# How a nanobody meets a helical face of a DUF6189 family protein

The surface this binder covers is mostly helical, with a few loop residues at its edge. Greasy leucine, isoleucine and alanine side chains lie among many charged ones, so a binder here has to satisfy both. The target is a DUF6189 family protein from Actinomadura, and the binder is a nanobody, a single antibody domain that makes contact mainly through three loops, CDR1, CDR2 and CDR3. The structures and the outcomes of all the designs are computed, not measured: each verdict on binding is a computational prediction, with no experiment behind it.

Target sequence: MRVEHRELARAIRCLPERFTDRLPDRALQRISIAASGGQWQQVLDDLIGSLHAHNQPVTAEERDQLRAALEALSLPTGPLHDLDMRH

Starting nanobody: QVQLVESGGGVVQAGGSLRLSCAASGSFSRIFLMAWYRQAPGNVRRLVAAIAVPFNEINYEDSVRGRFTISRDNAENTVSLQMNSLKPEDTAIYYCNVLGLSARTGEKEESWGQGTQVTVSS

Predicted complex (target, then binder):
Amino acid sequence: MRVEHRELARAIRCLPERFTDRLPDRALQRISIAASGGQWQQVLDDLIGSLHAHNQPVTAEERDQLRAALEALSLPTGPLHDLDMRH
Amino acid sequence: QVQLVESGGGVVQAGGSLRLSCAASGSFSRIFLMAWYRQAPGNVRRLVAAIAVPFNEINYEDSVRGRFTISRDNAENTVSLQMNSLKPEDTAIYYCNVLGLSARTGEKEESWGQGTQVTVSS
Repeated sequence: MRVEHRELARAIRCLPERFTDRLPDRALQRISIAASGGQWQQVLDDLIGSLHAHNQPVTAEERDQLRAALEALSLPTGPLHDLDMRH
Repeated sequence: QVQLVESGGGVVQAGGSLRLSCAASGSFSRIFLMAWYRQAPGNVRRLVAAIAVPFNEINYEDSVRGRFTISRDNAENTVSLQMNSLKPEDTAIYYCNVLGLSARTGEKEESWGQGTQVTVSS
């Protein structure tokens, strides 16, 4: 999976930083390694999976950003349905 | 296929200002990126400014930072570039670029304008 535009790829790469206070260090380390290797699908799978597993709700804006990242990478958006929402 | 239309180019003296505009006019159900590129004679097309739309992240080429401002109008899917303190080095053809999901097919689509000339005289 690749993102053709450097600016969009940069925004997706920085996306996990918005959630650092909600994830355990082990998950953040896994995500960081995947991101440095350009494994965008693994980054998003690990991020969304960790938010769900640790019952960390997301705002509508955060969910929209996760959805846009999945769509820009041509990945399914189904996993987002499991996330709890907050204000 | 989406056709972008740029406007606002022209000839201006150094120190002057121009505002470029580009409309995608309802062709995208989702927009991921709106950008301006430029190409000076004898050079490759290079990024000037971009908005990573869902992330509200804006990026500028170093030489235009502080002088140029990219903005968008969500209602019209219009991206603009306000260019202040123009220099002769800013002389180029400026191209609008949009990446998103096609409203017709739902597939990723990238569109470019035909370009608008900006000439900055000494």

Residues are numbered sequentially along each chain shown. On the target, the covered surface draws on helical residues between Glu7 and Leu15 and between Glu61 and Ala72, with Arg2, Glu4, His5 and Ser74 in loops. Each design below makes one replacement in the current lead, which at first is the starting nanobody.

## The tip of CDR2 and its neighbour in CDR1

What does tyrosine do in place of Phe55, in the binder's CDR2?

The modelled interface deteriorates sharply, and the current lead stays as it is. Phe55 packs against the target's Leu8, Ala11, Ile12, Leu15, Gln65 and Ala69, while its backbone hydrogen-bonds to Arg18. With tyrosine, the model finds no placement it can trust. Tyrosine keeps the ring but adds a polar hydroxyl, which probably sits poorly in such greasy surroundings.

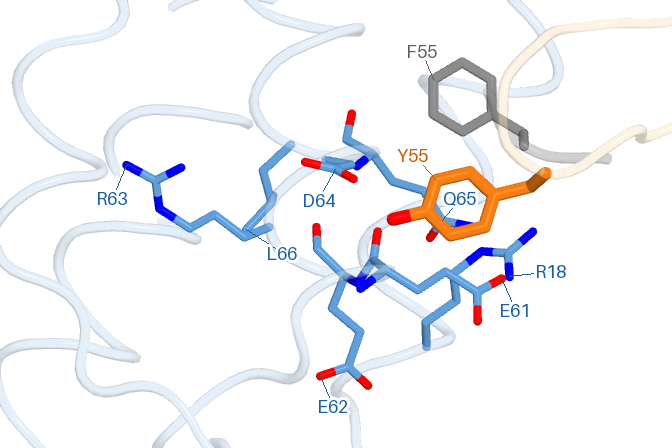
Tyrosine (orange) in place of the binder's Phe55 (gray), laid onto the earlier design's pose, with target residues including Arg18, Asp64 and Gln65 in blue. Each close-up shows one of several predicted models, with close polar atoms joined by dashes; the discussion ignores those that don't recur across predictions.

Next door in CDR2, how does histidine fare in place of Pro54?

The modelled interface improves, and this design becomes the current lead. Pro54 packs on the target's Ala68 and makes a backbone hydrogen bond to Gln65. His54 gives up that bond but keeps Ala68, and it adds packing and a hydrogen bond to Asp64. The binder's Arg30 also gains a salt bridge with Asp64. A polar side chain facing an acidic residue is a likely reason for the gain.

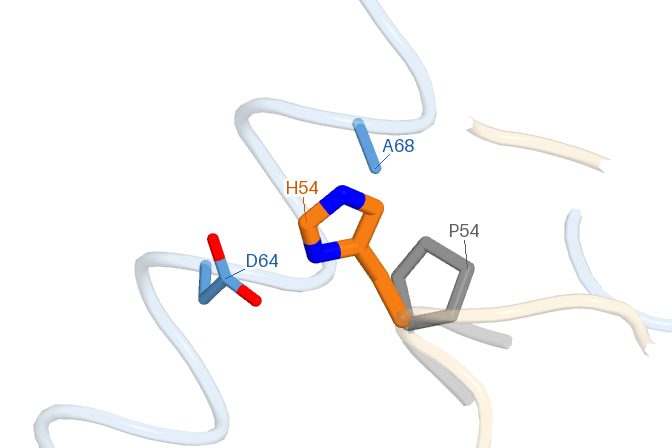
Histidine in place of the binder's Pro54, with the target's Asp64 and Ala68.

Is the positive charge of Arg30, in CDR1, needed, or can isoleucine take its place?

The modelled interface holds about level, so the replacement is not carried forward. Arg30 forms salt bridges with the target's Asp64 and Glu71 and packs on Arg67 and Glu71. Isoleucine loses all of this and packs on Ala68 instead. The salt bridges may count for little overall because Arg30 also lies close to Arg67, which carries the same charge.

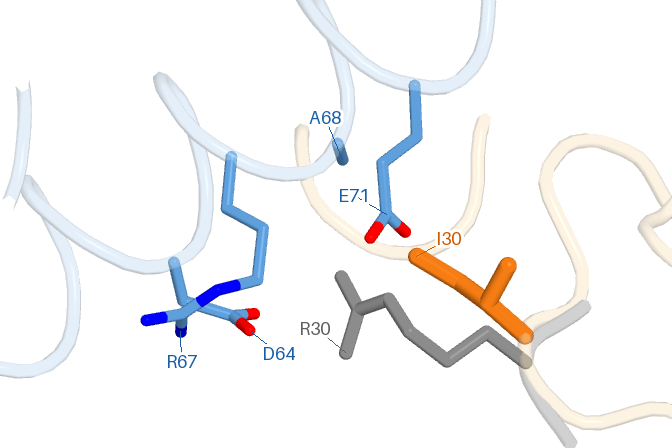
Isoleucine in place of the binder's Arg30, with the target's Asp64, Arg67, Ala68 and Glu71.

Back at Phe55, would isoleucine, greasy but not aromatic, serve as well?

The modelled interface deteriorates sharply, and the current lead is kept. In that lead, Phe55 packs on the target's Leu8, Ala11, Gln65, Ala68 and Ala69. With isoleucine, the predicted placement becomes unreliable. Isoleucine is hydrophobic but has no flat ring, so grease alone does not seem to be enough here.

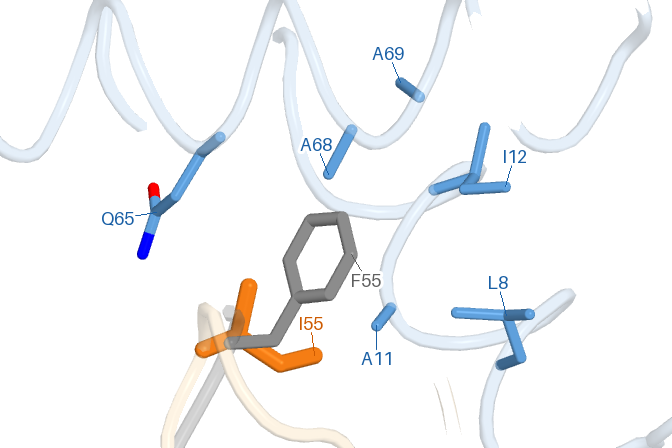
Isoleucine in place of the binder's Phe55, laid onto the earlier design's pose, with target residues including Leu8, Ala11 and Gln65.

## CDR3 beside the target's loop residues

What follows when aspartate stands in place of Leu99, in CDR3?

The modelled interface deteriorates sharply, and the replacement is dropped. Leu99 makes only slight contact with the target's Leu8, yet with aspartate the model cannot settle on a dependable pose. So light a contact does not account for so large a loss. Putting a negative charge where a greasy side chain was may be part of it.

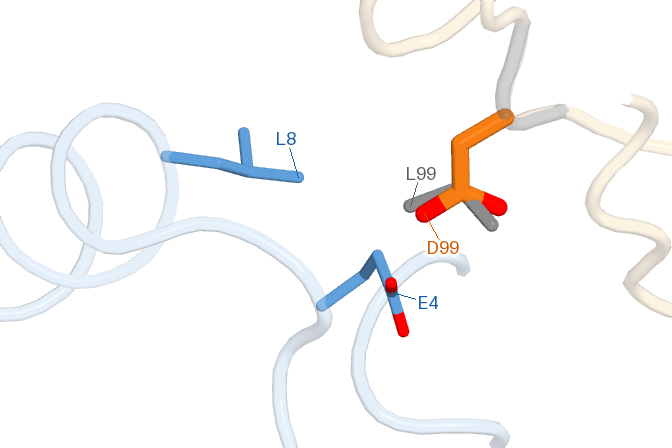
Aspartate in place of the binder's Leu99, laid onto the earlier design's pose, with the target's Glu4 and Leu8.

Further along CDR3, can valine stand in place of Lys108?

It cannot do so in the model: the interface deteriorates sharply, and the lead is unchanged. The Lys108 side chain hydrogen-bonds to the backbone of the target's Ala72 and packs on the same residue. No reliable pose remains with valine. Its side chain is uncharged and cannot form a hydrogen bond, which probably explains at least some of the loss.

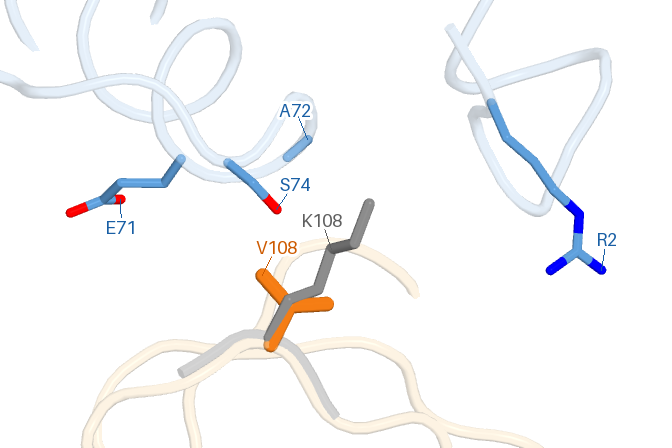
Valine in place of the binder's Lys108, laid onto the earlier design's pose, with the target's Arg2, Glu71, Ala72 and Ser74.

## The body of CDR2

Ala52 is small. What does the larger isoleucine do in its place?

The modelled interface improves, and this design becomes the current lead. Ala52 only grazes the target's Leu8, whereas Ile52 packs on both Glu7 and Leu8. Nearby, the backbone of His54 gains a hydrogen bond to Gln65 and the binder's Glu57 gains a salt bridge with Arg10, though Phe55 no longer packs on Ala68. The extra greasy bulk against Leu8 plausibly helps.

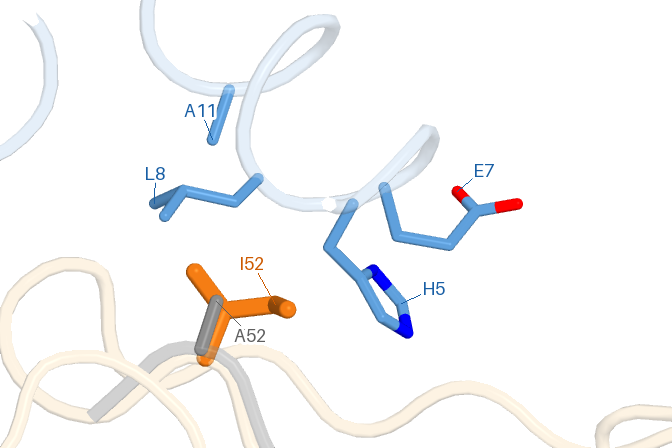
Isoleucine in place of the binder's Ala52, with the target's His5, Glu7, Leu8 and Ala11.

Can proline replace Glu57, also in CDR2?

The modelled interface deteriorates sharply, and the replacement is not kept. Glu57 forms a salt bridge with the target's Arg10, but proline has no lasting contact with the target at all. Elsewhere, Arg30 loses its salt bridge with Asp64 and His54 its hydrogen bond to the same residue, while the binder's Asn59 gains one to Glu7. Losing a negative charge that faces arginine is a likely part of the damage.

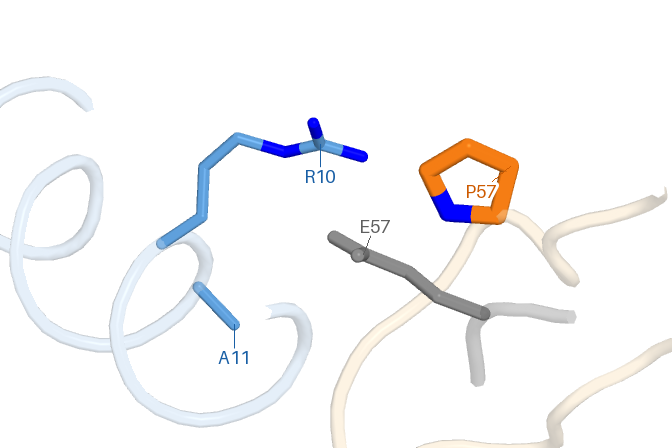
Proline in place of the binder's Glu57, with the target's Arg10 and Ala11.

What of leucine in place of Phe55?

The modelled interface again deteriorates sharply, and the current lead stands. Leucine still packs on the target's Ala11, Leu15 and Gln65, and its backbone bonds to Arg18, but contact with Leu8 is gone. His54 also stops packing on Asp64 and Ala68. Since much of the local packing survives, the contacts explain the size of the drop only in part; the missing aromatic ring may matter.

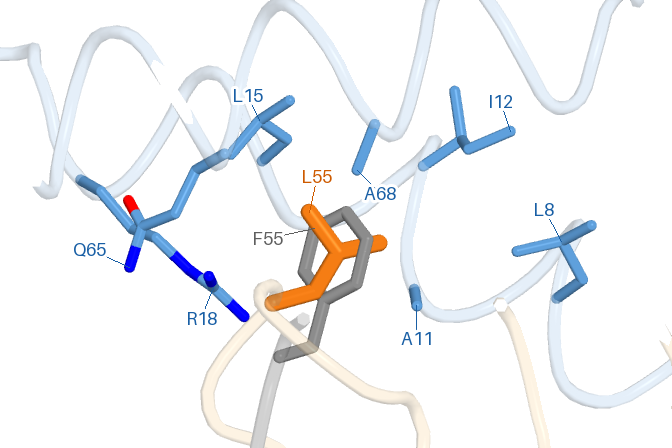
Leucine in place of the binder's Phe55, with target residues including Leu8, Ala11, Leu15 and Arg18.

## CDR3 again, from Leu99 to Lys108

Threonine can form hydrogen bonds. Is that enough for it to replace Lys108?

The modelled interface deteriorates sharply, so the lysine stays. In the current lead, Lys108 has a salt bridge with the target's Glu4 as well as its packing and hydrogen bond at Ala72. The threonine version yields no pose worth trusting. Threonine is polar but shorter and uncharged, so it cannot replace the pairing with Glu4.

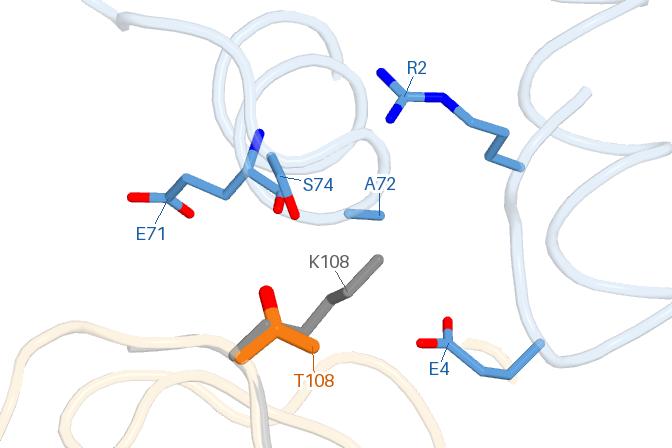
Threonine in place of the binder's Lys108, laid onto the earlier design's pose, with target residues including Glu4, Glu71 and Ala72.

How does phenylalanine behave in place of Leu101, in the same loop?

The modelled interface deteriorates sharply, and the replacement is set aside. Both side chains pack on the target's Glu71, so the direct contact does not explain the result. The losses lie elsewhere: Phe32 and Lys108 stop packing on Ala72, and the His54 backbone loses its bond to Gln65. The larger ring may disturb its surroundings.

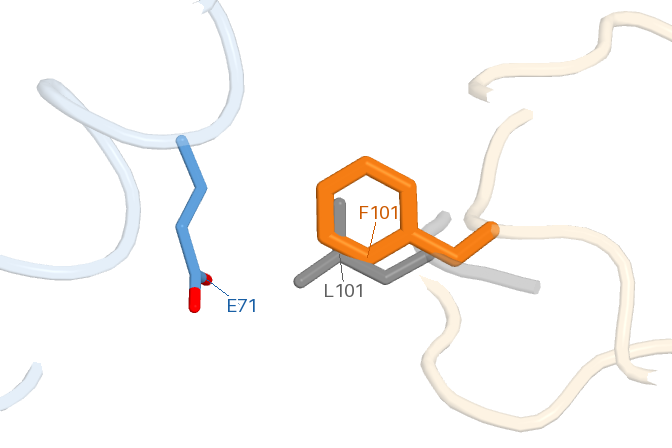
Phenylalanine in place of the binder's Leu101, with the target's Glu71.

Might proline work in place of Leu99?

The modelled interface deteriorates sharply, and the current lead remains. Leu99 touches the target's Glu4 and Leu8 only lightly, but with proline the model loses any secure placement. Those faint contacts do not explain the loss. Proline's rigidity may disturb the loop, though the model does not show this.

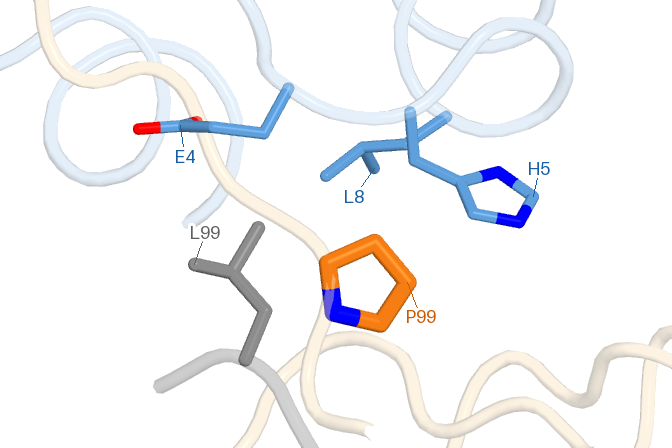
Proline in place of the binder's Leu99, laid onto the earlier design's pose, with the target's Glu4, His5 and Leu8.

## Across the three loops

What does asparagine do in place of Leu33, in CDR1?

The modelled interface deteriorates sharply, and the leucine is retained. Leu33 packs on the target's His5, while the asparagine version has no convincing pose. A polar side chain probably makes a poor substitute for a greasy one at this contact.

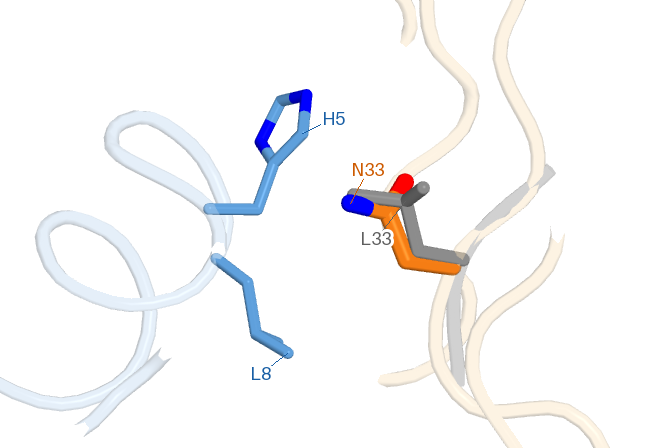
Asparagine in place of the binder's Leu33, laid onto the earlier design's pose, with the target's His5 and Leu8.

If isoleucine fits at position 52, does the much larger tryptophan fit in place of Ile52?

The modelled interface deteriorates sharply, and Ile52 stays. Tryptophan packs on the target's Leu8, Ala11 and Ala72, but the whole pose shifts. Leu33 loses His5, His54 stops packing on Asp64, and Phe55 loses Leu8. The side chain is probably too big for the space, costing more contacts around it than it brings.

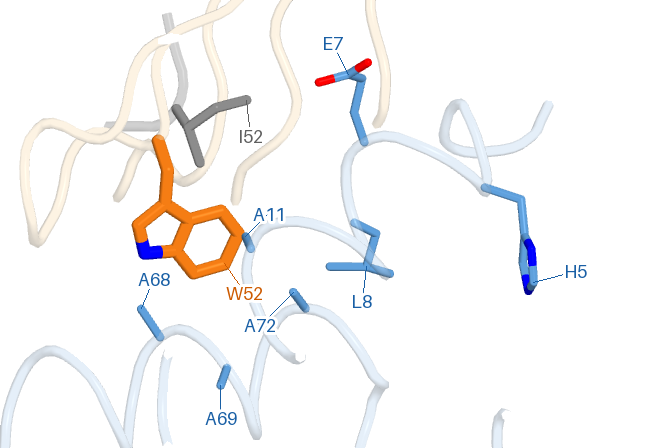
Tryptophan in place of the binder's Ile52, with target residues including Glu7, Leu8, Ala11 and Ala72.

Could the aromatic phenylalanine do the work of Lys108?

The modelled interface deteriorates sharply, and the lead does not change. The salt bridge with the target's Glu4 and the hydrogen bond to the backbone of Ala72 both depend on the lysine side chain, and phenylalanine can form neither. Its predicted position is not dependable, and its size does not make up for the lost charge.

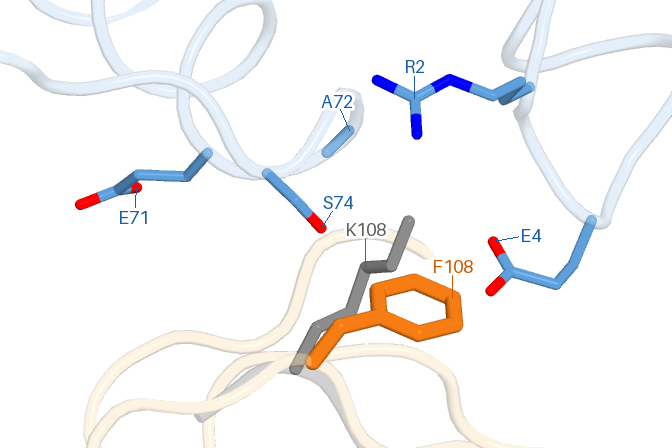
Phenylalanine in place of the binder's Lys108, laid onto the earlier design's pose, with target residues including Glu4, Glu71 and Ala72.

And glutamine, polar but uncharged, in place of Leu99?

The modelled interface deteriorates plainly, and the replacement is not adopted. Leu99's light touches on the target's Glu4 and Leu8 give way to an equally light one on His5. Lys108 loses its salt bridge with Glu4, and the binder's Glu110 now sits near that residue, like charge beside like. A polar side chain seems less suited than leucine here.

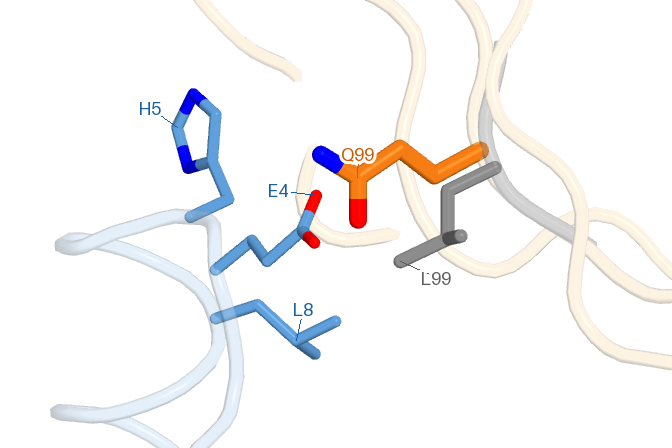
Glutamine in place of the binder's Leu99, with the target's Glu4, His5 and Leu8.

Does the smaller, uncharged asparagine change anything in place of Arg30?

The modelled interface stays roughly where it was, so Arg30 is kept. Asparagine gives up both salt bridges, with the target's Asp64 and Glu71, but hydrogen-bonds to Glu71. His54 loses its hydrogen bond to Asp64, while Leu99 gains packing on Glu4. A full charge again seems unnecessary at this position.

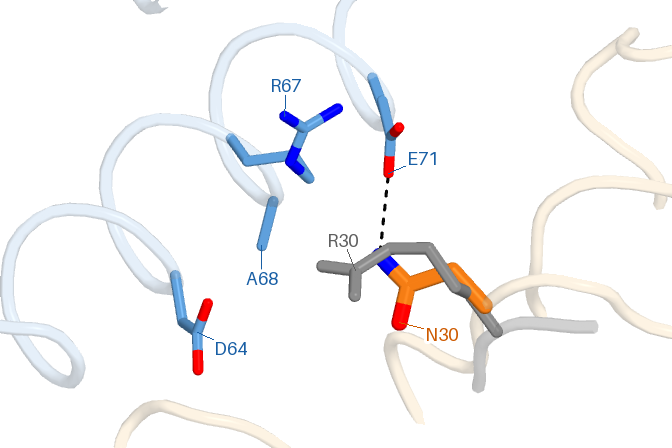
Asparagine in place of the binder's Arg30, with the target's Asp64, Arg67, Ala68 and Glu71.

Ala50, in CDR2, has no steady contact in the current lead. Does isoleucine in its place help?

The modelled interface is essentially unchanged, and the replacement is not carried forward. Isoleucine packs on the target's Glu7, and Leu33 gains Leu8. Against that, Phe32 loses Ala68, Phe55 loses Leu8 and Asn59 loses Glu7. The gains and losses may simply offset each other.

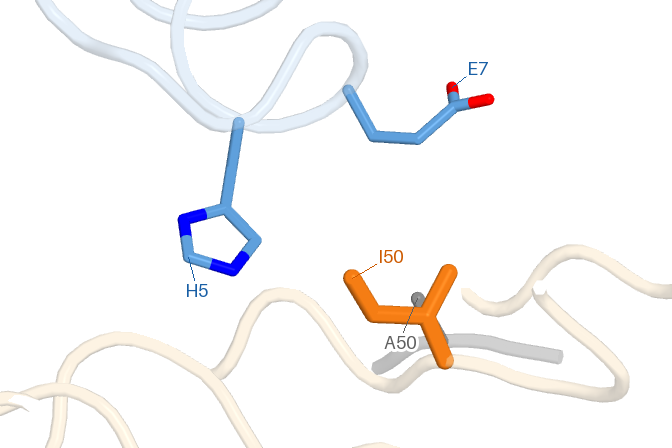
Isoleucine in place of the binder's Ala50, with the target's His5 and Glu7.

What does phenylalanine do in place of Leu33?

The modelled interface improves, and this design becomes the current lead. Phe33 packs on the target's His5, as Leu33 does. Around it, the binder's Tyr37 also comes to pack on His5, and Glu110 on Glu4. An aromatic side chain beside histidine is a plausible source of the gain.

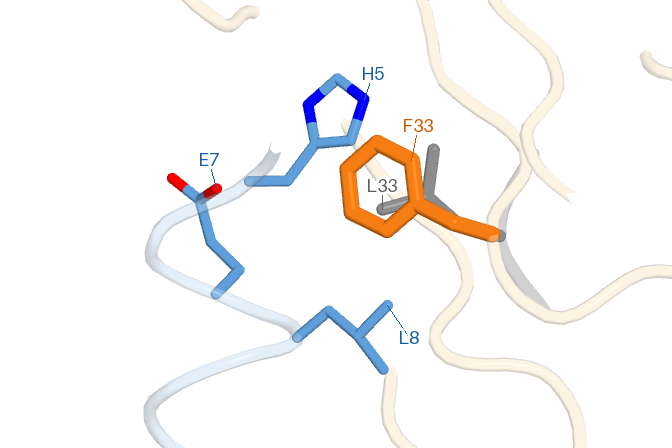
Phenylalanine in place of the binder's Leu33, with the target's His5, Glu7 and Leu8.

## The finished interface

The best design overall is this last lead, which carries histidine at position 54, isoleucine at 52 and phenylalanine at 33. Its modelled interface is far better than that of the starting nanobody, and its pose is predicted with confidence.

Final nanobody: QVQLVESGGGVVQAGGSLRLSCAASGSFSRIFFMAWYRQAPGNVRRLVAAIIVHFNEINYEDSVRGRFTISRDNAENTVSLQMNSLKPEDTAIYYCNVLGLSARTGEKEESWGQGTQVTVSS

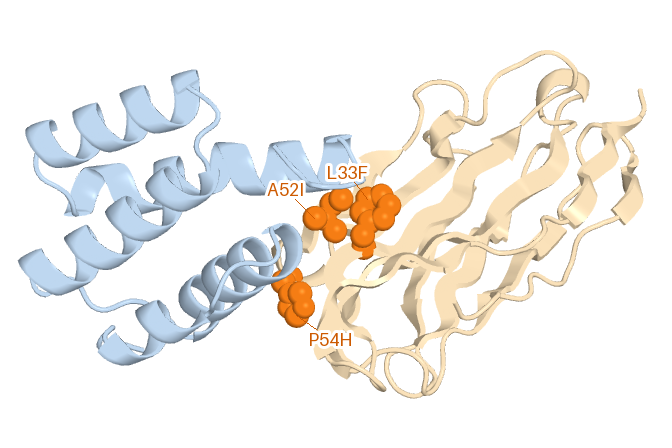
The whole final complex, with the target in pale blue, the binder in pale orange and the side chains that differ from the start as orange spheres.

What does this target want from a binder? The predictions favor a greasy, aromatic centre with charged and polar contacts around it. Position 55 carries the most packing, across Ala11, Ile12, Leu15 and Gln65, and favors phenylalanine: tyrosine, isoleucine and leucine all fare far worse. Position 33, against His5, favors a hydrophobic side chain, with phenylalanine ahead of leucine and asparagine a poor choice. Position 52 favors a mid-sized greasy side chain against Glu7 and Leu8, since isoleucine beats alanine but tryptophan is too much.

Around that centre, position 108 favors lysine, which reaches Glu4 and Ala72; none of its three uncharged replacements holds up. Position 57 favors glutamate facing Arg10, though only proline has been tried against it. Histidine at 54 suits Asp64 better than proline does.

In CDR3, leucine is the safest choice at 99 and 101, though the contacts do not fully show why. Positions 30 and 50 are more tolerant, as the replacements tried there change little. The things to avoid are polar or charged side chains in place of greasy ones at 33 and 99, loss of the lysine at 108, and oversized side chains at 52 and perhaps 101. All of this remains a set of predictions until binding is measured.